Q: What surface does this nanobody cover on its target, a bacterial cold-shock domain (CSD)-containing protein?

Target: MATGTITRIVKDRGFGFIQPEGATQEVFFHKSALESGSFDELAEGGTVEFDTEPDPRQPERSRAVRVRPRS

Starting nanobody: QVQLQESGGGLVQAGGSLRLSCAVSGSVSSINIMGWYRQAPGKQREFVASILSSGITIYRDSVKGRFTISRDNAKNTVYLQMNSLKPEDTAVYYCNAKIYAPYSPEPPIHYWGQGTQVTVSS

The predicted pose of the binder on its target:
């Protein structure tokens, strides 16, 4: 489990990026990875908890899964 | 291309302040995020603060309330005002710029400065 901040939301495409607190690389997430809350209510600057897994489409990269907004 | 040049580092006593500057040149209008990262000896480079093109600011928890990131668009310069410095803040600080592809989920392109040393003595 990691914590980070949303740096990009592309609402009409249903994806975004998270800056993890303890790492350099941002992590991609798709709206389907959202475990709680609504994707349409997410905003850049919002904090989230998440896990990472290998990206099934690009296994050399990871993506965020089980994404949960924090207040 | 984007080029970044940091300045403002130095030696300061705990509780003191420093202001870092990052001059930005090149394809400046393409930059989506400017930010600061830091790396202490023997540790991995870690996120410190960023400012989005929208003006939203993001900070790591340990610097909230002490550090302020800001941008002067007329000068194409990004600042990190560091107050109430602690020995734990000692690191090389790197300016960073990120450019996203417009509608693609591809990772952003990163540009880095050379780094500026910040040393906080107890």
């Amino acid at each position: 489990m990691a914590t980070g901040t949303i740096t990009r939301i592309v609402k009409d495409r249903g994806f975004g990026f998270i800056q993890p607190e303890g790492a350099t690389q941002e992590v991609f997430f798709h709206k389907s990875a959202l475990e709680s809350g609504s994707f349409d209510e997410l905003a850049e600057g919002g904090t989230v908890e998440f896990d990472t897994e290998p990206d099934p489409r690009q296994p050399e990269r990871s993506r965020a899964v089980r994404v949960r907004p924090r207040s | 291309q984007v080029q970044l040049q940091e300045s403002g580092g130095g030696l300061v006593q705990a509780g003191g302040s420093l202001r870092l500057s990052c001059a930005v040149s090149g394809s400046v209008s393409s930059i989506n995020i400017m930010g600061w990262y830091r790396q202490a000896p023997g540790k991995q480079r870690e996120f410190v603060a960023s400012i989005l093109s929208s003006g939203i600011t993001i900070y790591r928890d340990s610097v909230k309330g002490r550090f302020t990131i800001s941008r002067d668009n007329a000068k194409n310069t990004v600042y990190l005002q560091m107050n109430s410095l602690k020995p734990e803040d000692t690191a090389v600080y790197y300016c960073n710029a990120k450019i996203y592809a417009p509608y693609s989920p591809e990772p952003p392109i990163h540009y880095w400065g050379q780094g500026t040393q910040v040393t906080v003595s107890s």

A: It covers several strands and their neighboring loops. Everything said here about structures and binding comes from computation, not measurement. With each chain numbered sequentially, the binder's CDR3 lies across target Arg8, Phe15, Phe17, Glu26 and Phe28. CDR1 meets target Thr7, CDR2 covers target Thr5, Glu44 and Gly45, and the framework reaches target Gln19, Glu21 and Thr24.

Q: True or false: relative to the starting nanobody, E106L would favor binding.

A: False; predicted binding is about the same. In CDR3, Glu106 only grazes target Phe17, and leucine merely brushes Phe17 and Arg61. The starting design remains the current lead.

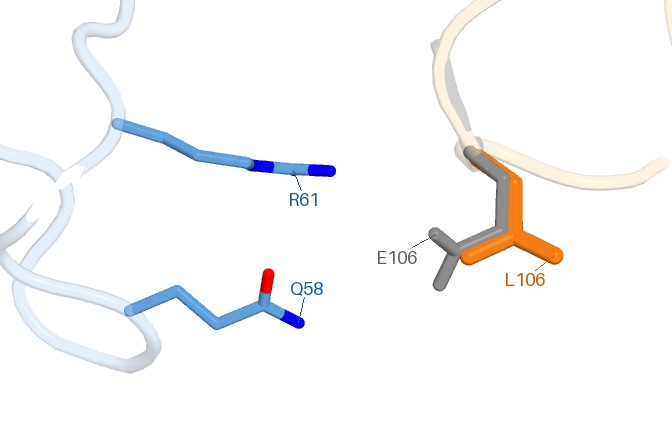
E106L near target Gln58 and Arg61, with the old side chain gray, the new one orange and target residues blue. Each close-up shows one of several predicted models, with close polar atoms joined by dashes; a bond that most other predictions lack is treated as absent in the text.

Q: True or false: Y100W+P108Y would cost the binder some binding.

A: True, the predicted loss is large. In CDR3, Tyr100 hydrogen-bonds to target Thr7 and Glu26 and rests against Arg8 and Phe17, while binder Pro108 skims target Phe17 and Glu26. The variant cannot be placed reliably. Two larger rings may crowd this patch, but neither can be blamed alone.

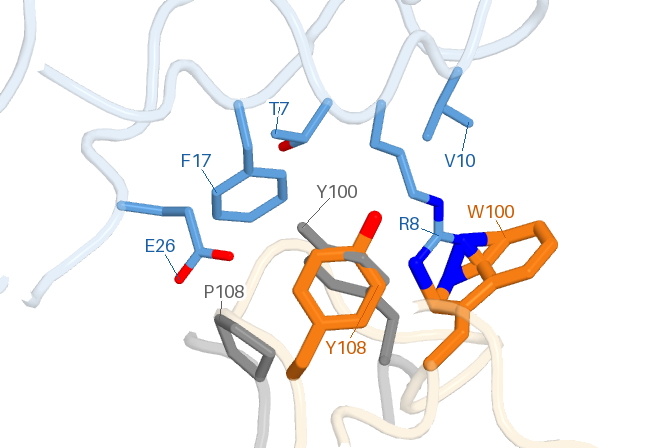
Y100W+P108Y beside target Thr7, Arg8, Phe17 and Glu26.

Q: Is the binder improved by P108V?

A: It appears not; modelled binding worsens. Valine sits more firmly on target Phe17 than proline does, but binder Tyr100 loses its own packing there and its hydrogen bond to target Thr7. Binder Lys98 also releases target Gln19. The new contact seems to come at its neighbors' expense.

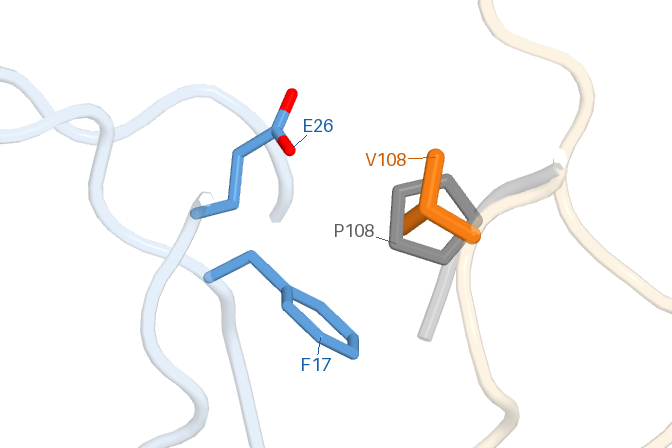
P108V beside target Phe17 and Glu26.

Q: What happens to affinity with Y100K+P105F?

A: Predicted affinity falls sharply, and no dependable binding arrangement emerges. Lysine removes the binder's Tyr100 ring, while phenylalanine replaces a CDR3 proline that nestles against target Phe15 and Phe28. Either mutation could spoil the fit to this aromatic surface.

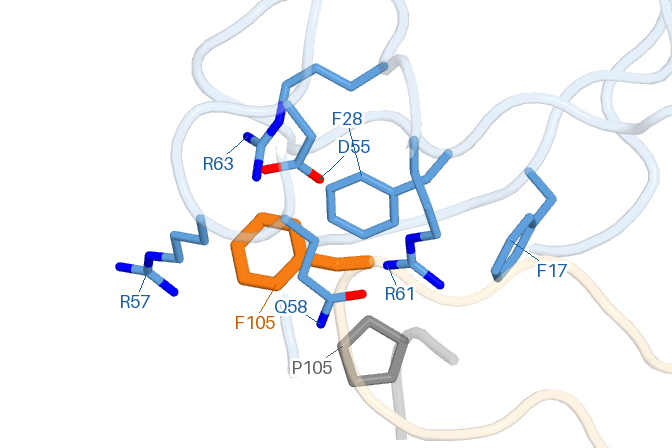
P105F laid onto the earlier design's pose, near target Phe17, Phe28 and Arg61.

Q: True or false: I56V would favor binding over the current lead.

A: False; computed binding is essentially unaffected. In CDR2, Ile56 leans on target Glu44, whereas the shorter valine hardly reaches Glu44 and Gly45. That packing apparently contributes little.

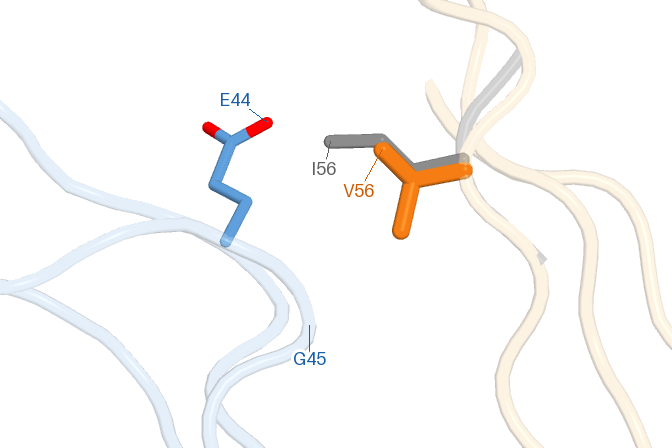
I56V next to target Glu44 and Gly45.

Q: True or false: P102W+S104W would sacrifice some binding.

A: True, binding is predicted to weaken. In CDR3, Trp102 loses proline's faint contact with target Arg8, while Trp104 lies against target Phe15 and Phe28, engaging more than serine does. However, binder Tyr103 loses its backbone hydrogen bond to target Arg13, and binder Pro107 leaves target Arg61. The added bulk may displace the loop.

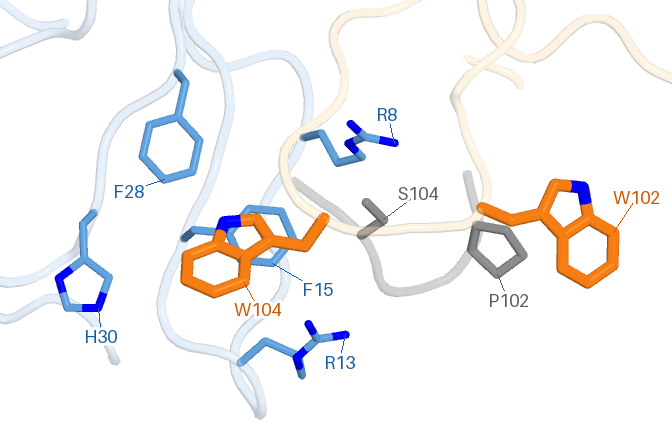
P102W+S104W with target Arg8, Arg13, Phe15 and Phe28.

Q: Does P102Y improve the binder?

A: It appears not; the prediction scarcely changes. Tyrosine, like proline, only brushes target Arg8, so the larger ring seems to find nothing useful to cover.

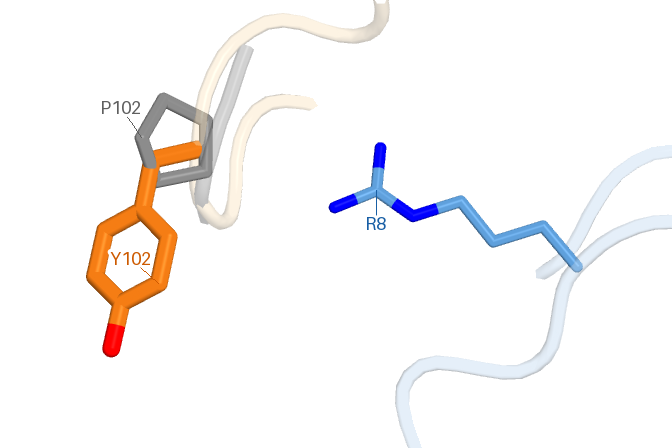
P102Y beside target Arg8.

Q: How does affinity respond to A101G+P107I?

A: Expected affinity holds steady. In CDR3, Gly101 loses alanine's backbone hydrogen bond to target Arg8, and position 107 switches from target Arg61 to Gln58. Among other shifts, binder Glu106 gains a salt bridge to target Arg13 while binder Lys98 loses one to target Glu26. Gains and losses may cancel.

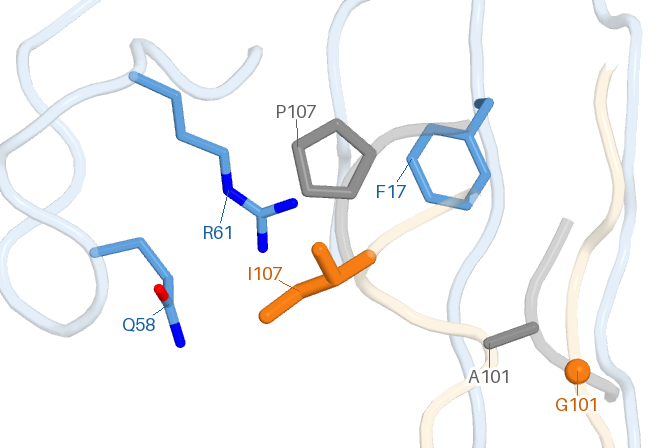
A101G+P107I with target Phe17, Gln58 and Arg61.

Q: True or false: I58D+P108G would favor binding.

A: False; it is predicted to disfavor binding strongly, leaving the binder's placement uncertain. In CDR2, Ile58 covers target Thr5 and Gly45, where burying a charged aspartate could be costly. Glycine in place of Pro108 could also loosen CDR3. This trial cannot separate the two.

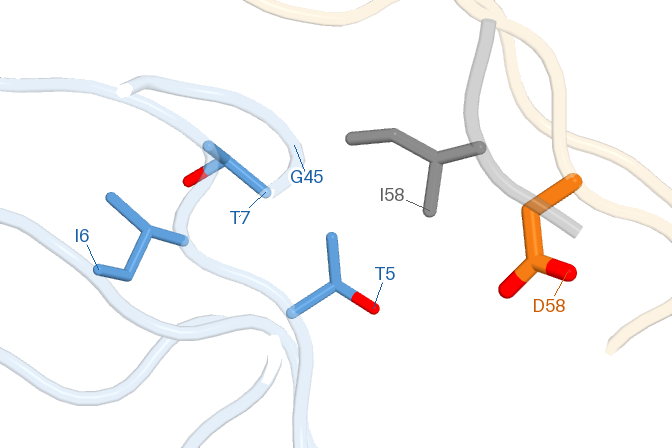
I58D near target Thr5, Ile6, Thr7 and Gly45.

Q: True or false: Y100W+A101I would cost some binding.

A: False; modelled binding is retained. Trp100 keeps the packing against target Arg8 and Phe17 without tyrosine's hydrogen bonds, and Ile101 preserves the backbone bond to Arg8. Tryptophan can therefore fit, which casts suspicion on P108Y, or the combination, in the earlier pairing.

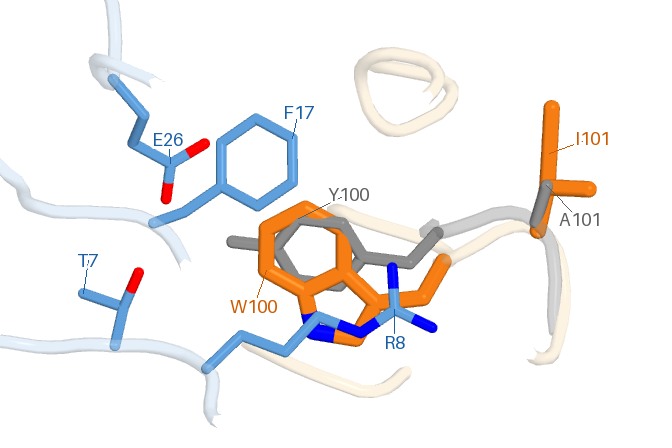
Y100W+A101I beside target Thr7, Arg8, Phe17 and Glu26.

Q: Is Y100N+E106H an improvement?

A: It appears not; predicted binding worsens, with no trustworthy pose to inspect. Asparagine is too small to reproduce tyrosine's cover of target Arg8 and Phe17. Since binder position 106 tolerates leucine, the lost ring is the likelier cause, though histidine may contribute.

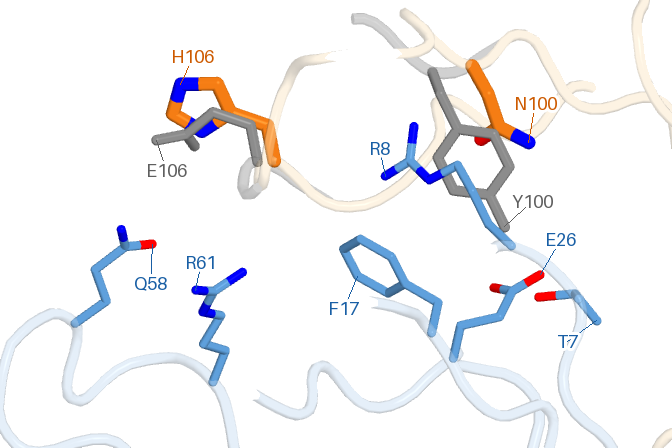
Y100N+E106H with target Arg8, Phe17, Glu26 and Arg61.

Q: What happens to affinity when L52F is introduced?

A: Predicted affinity rises, and this becomes the current lead. In CDR2, Leu52 rests on target Glu44; phenylalanine spans both Glu44 and Thr7. Binder Pro108 and His110 also engage target Glu26, though some contacts disappear, including binder Phe47 against target Gln19. Broader coverage or the accompanying shift could explain the gain.

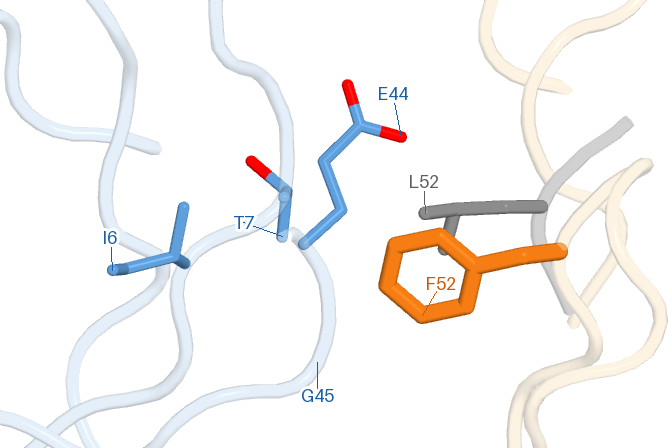
L52F beside target Ile6, Thr7, Glu44 and Gly45.

Q: True or false: relative to this new lead, F52N would favor binding.

A: False; computed binding is far worse. Asparagine hydrogen-bonds to target Glu44 but gives up the ring's packing there and on Thr7, and binder Pro108 and His110 lose their new hold on target Glu26. A polar bond seems a poor substitute for hydrophobic cover here.

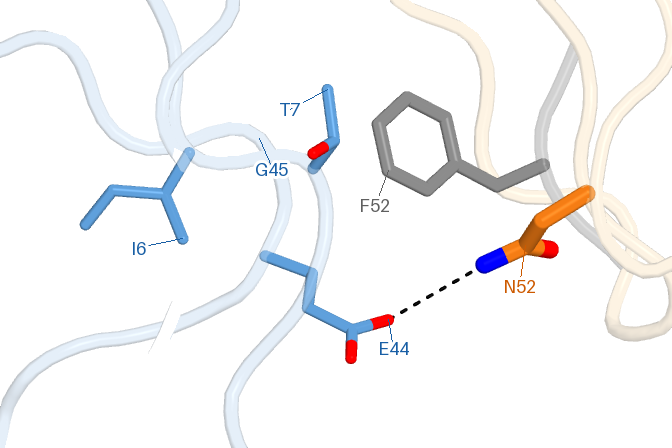
F52N beside target Ile6, Thr7, Glu44 and Gly45.

Q: True or false: I58V+P107Y would give up some binding.

A: True, a great deal in the prediction. Val58 still covers target Thr5 and Gly45, but Tyr107 trades proline's packing against target Arg61 for a glancing touch on Gln58. Binder Ala101 and Pro102 lose backbone hydrogen bonds to target Arg8, and binder Lys98 loses its salt bridge to target Glu26. This suggests a disturbed CDR3, without clearing valine.

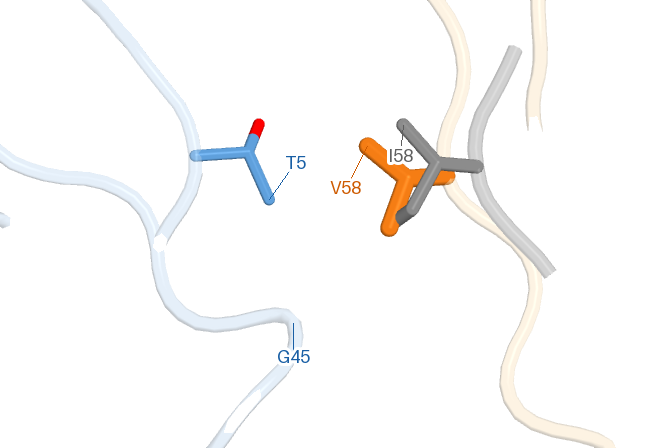
I58V next to target Thr5 and Gly45.

Q: Is the binder improved by M34V+Y103D?

A: It appears so; predicted binding strengthens, and both mutations join Phe52 in the current lead. In CDR3, Tyr103 only skims target Val10, Asp12, Arg13 and Phe15, whereas aspartate settles against Arg13, whose positive charge may suit it. Position 34 in CDR1 has no consistent target contact with either side chain, but could act indirectly, so the credit stays with the pair.

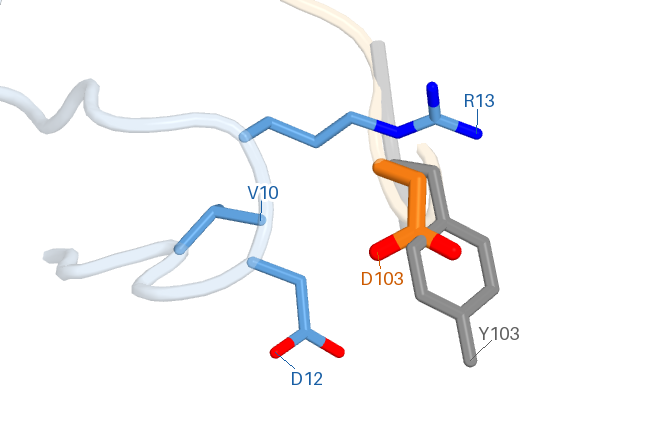
Y103D near target Val10, Asp12 and Arg13.

Q: What does E106D+P108W do to affinity?

A: Modelled affinity falls steeply, and the variant has no reliable placement. Binder Glu106 is peripheral, but Pro108 now fits against target Phe17 and Glu26. Tryptophan may be too large for that space, although its effect is not isolated.

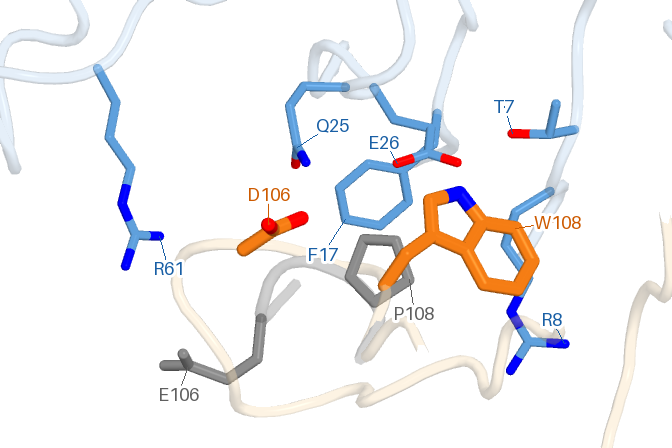
E106D+P108W laid onto the earlier design's pose, near target Phe17, Glu26 and Arg61.

Q: True or false: I58L+Y100F would favor binding.

A: False; expected binding is about equal, so neither is kept. Leu58 covers target Thr5 and Gly45 as isoleucine does. Phe100 loses the hydrogen bond to target Thr7 but lies against Thr7, Arg8, Phe17 and Glu26, suggesting that the ring matters more than its hydroxyl.

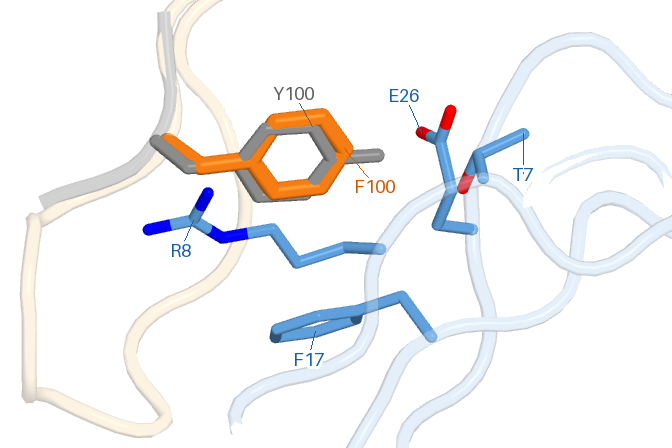
Y100F among target Thr7, Arg8, Phe17 and Glu26.

Q: True or false: F52L+H110Q would cost some binding.

A: False; it gains predicted binding and becomes the current lead. The restored Leu52 keeps target Glu44 but leaves Thr7. In CDR3, Gln110 hydrogen-bonds to target Gln25, where histidine bonds to Glu26. Binder Lys98 loses its bonds to target Gln19 and Glu26, but framework Tyr37 and Phe47 gain packing against Gln19, and framework Arg45 gains a backbone hydrogen bond to target Thr24. Better framework seating may be the benefit. Phenylalanine's earlier advantage points toward Gln110 as the cause, though it is never tried alone.

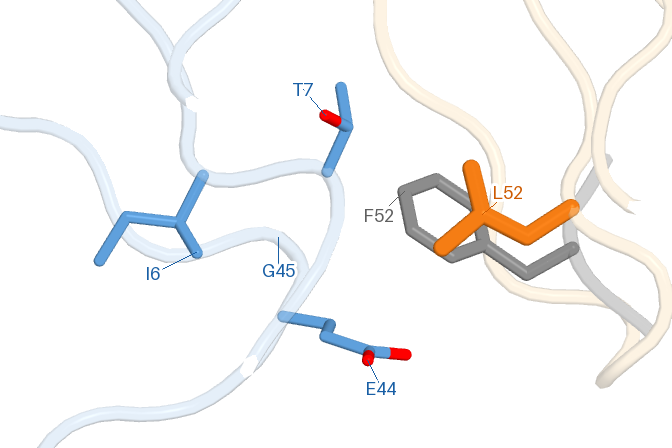
F52L beside target Ile6, Thr7, Glu44 and Gly45.

Q: Does S104L+P108R improve the binder?

A: It appears not; computed binding is much worse. Leu104 makes a backbone hydrogen bond to target Arg8, which serine only grazes. Arg108 exchanges proline's packing against target Phe17 for a salt bridge to Glu26, and binder Phe47 loses a backbone bond to target Ala23. These contacts do not readily explain so large a drop.

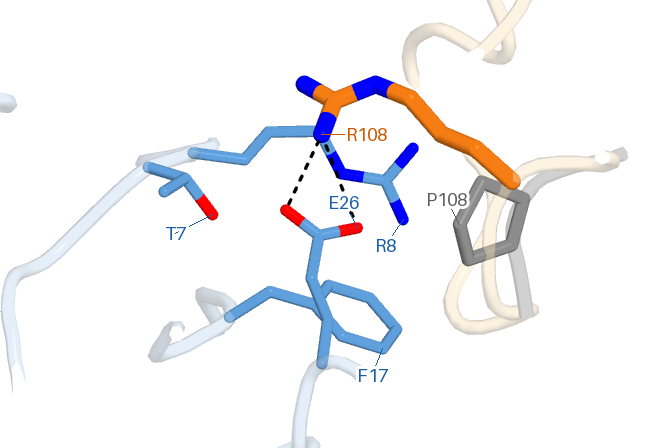
P108R near target Thr7, Arg8, Phe17 and Glu26.

Q: Which design comes out best overall?

A: The one carrying M34V+Y103D+H110Q, with position 52 back to leucine. It is predicted to bind far better than the start, and its interface is modelled with confidence.

Final nanobody: QVQLQESGGGLVQAGGSLRLSCAVSGSVSSINIVGWYRQAPGKQREFVASILSSGITIYRDSVKGRFTISRDNAKNTVYLQMNSLKPEDTAVYYCNAKIYAPDSPEPPIQYWGQGTQVTVSS

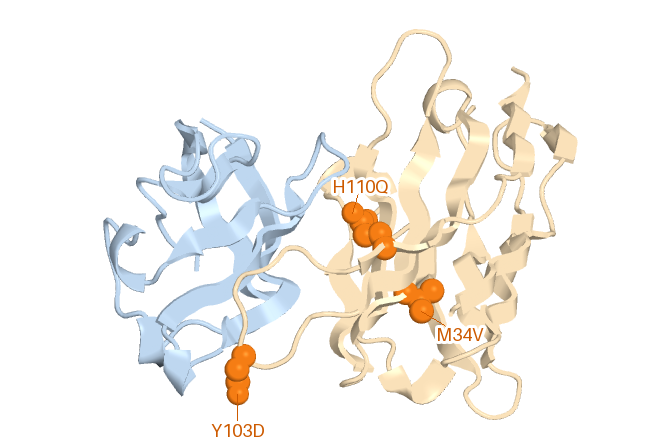
The final complex, with the target pale blue, the binder pale orange and the side chains changed by M34V+Y103D+H110Q as orange spheres.

Q: What does this target want from a binder?

A: The predictions favor an aromatic ring at binder position 100, over target Arg8 and Phe17. Tyrosine, phenylalanine and tryptophan can all serve, while the pairs containing lysine or asparagine fare worse. They also favor keeping binder Pro108 against target Phe17: every variant replacing it loses ground, though only valine is tried alone. Binder Pro105, on target Phe15 and Phe28, looks worth keeping on thinner evidence.

In CDR2, they favor hydrophobic cover: leucine or phenylalanine at 52 over target Glu44, and isoleucine or leucine at 58 over target Thr5 and Gly45. Polar residues suit the edges of CDR3's footprint, with binder Asp103 by target Arg13 and binder Gln110 by target Gln25, although each arrives with a second mutation. Framework Tyr37, Arg45 and Phe47 hold the target stretch from Gln19 to Thr24, but no trial varies them.

Binder positions 56, 102 and 106 accept the single mutations tried without benefit. The predictions argue against asparagine at 52, against paired tryptophans at 102 and 104, and against gaining a local contact at the expense of those CDR3 already makes.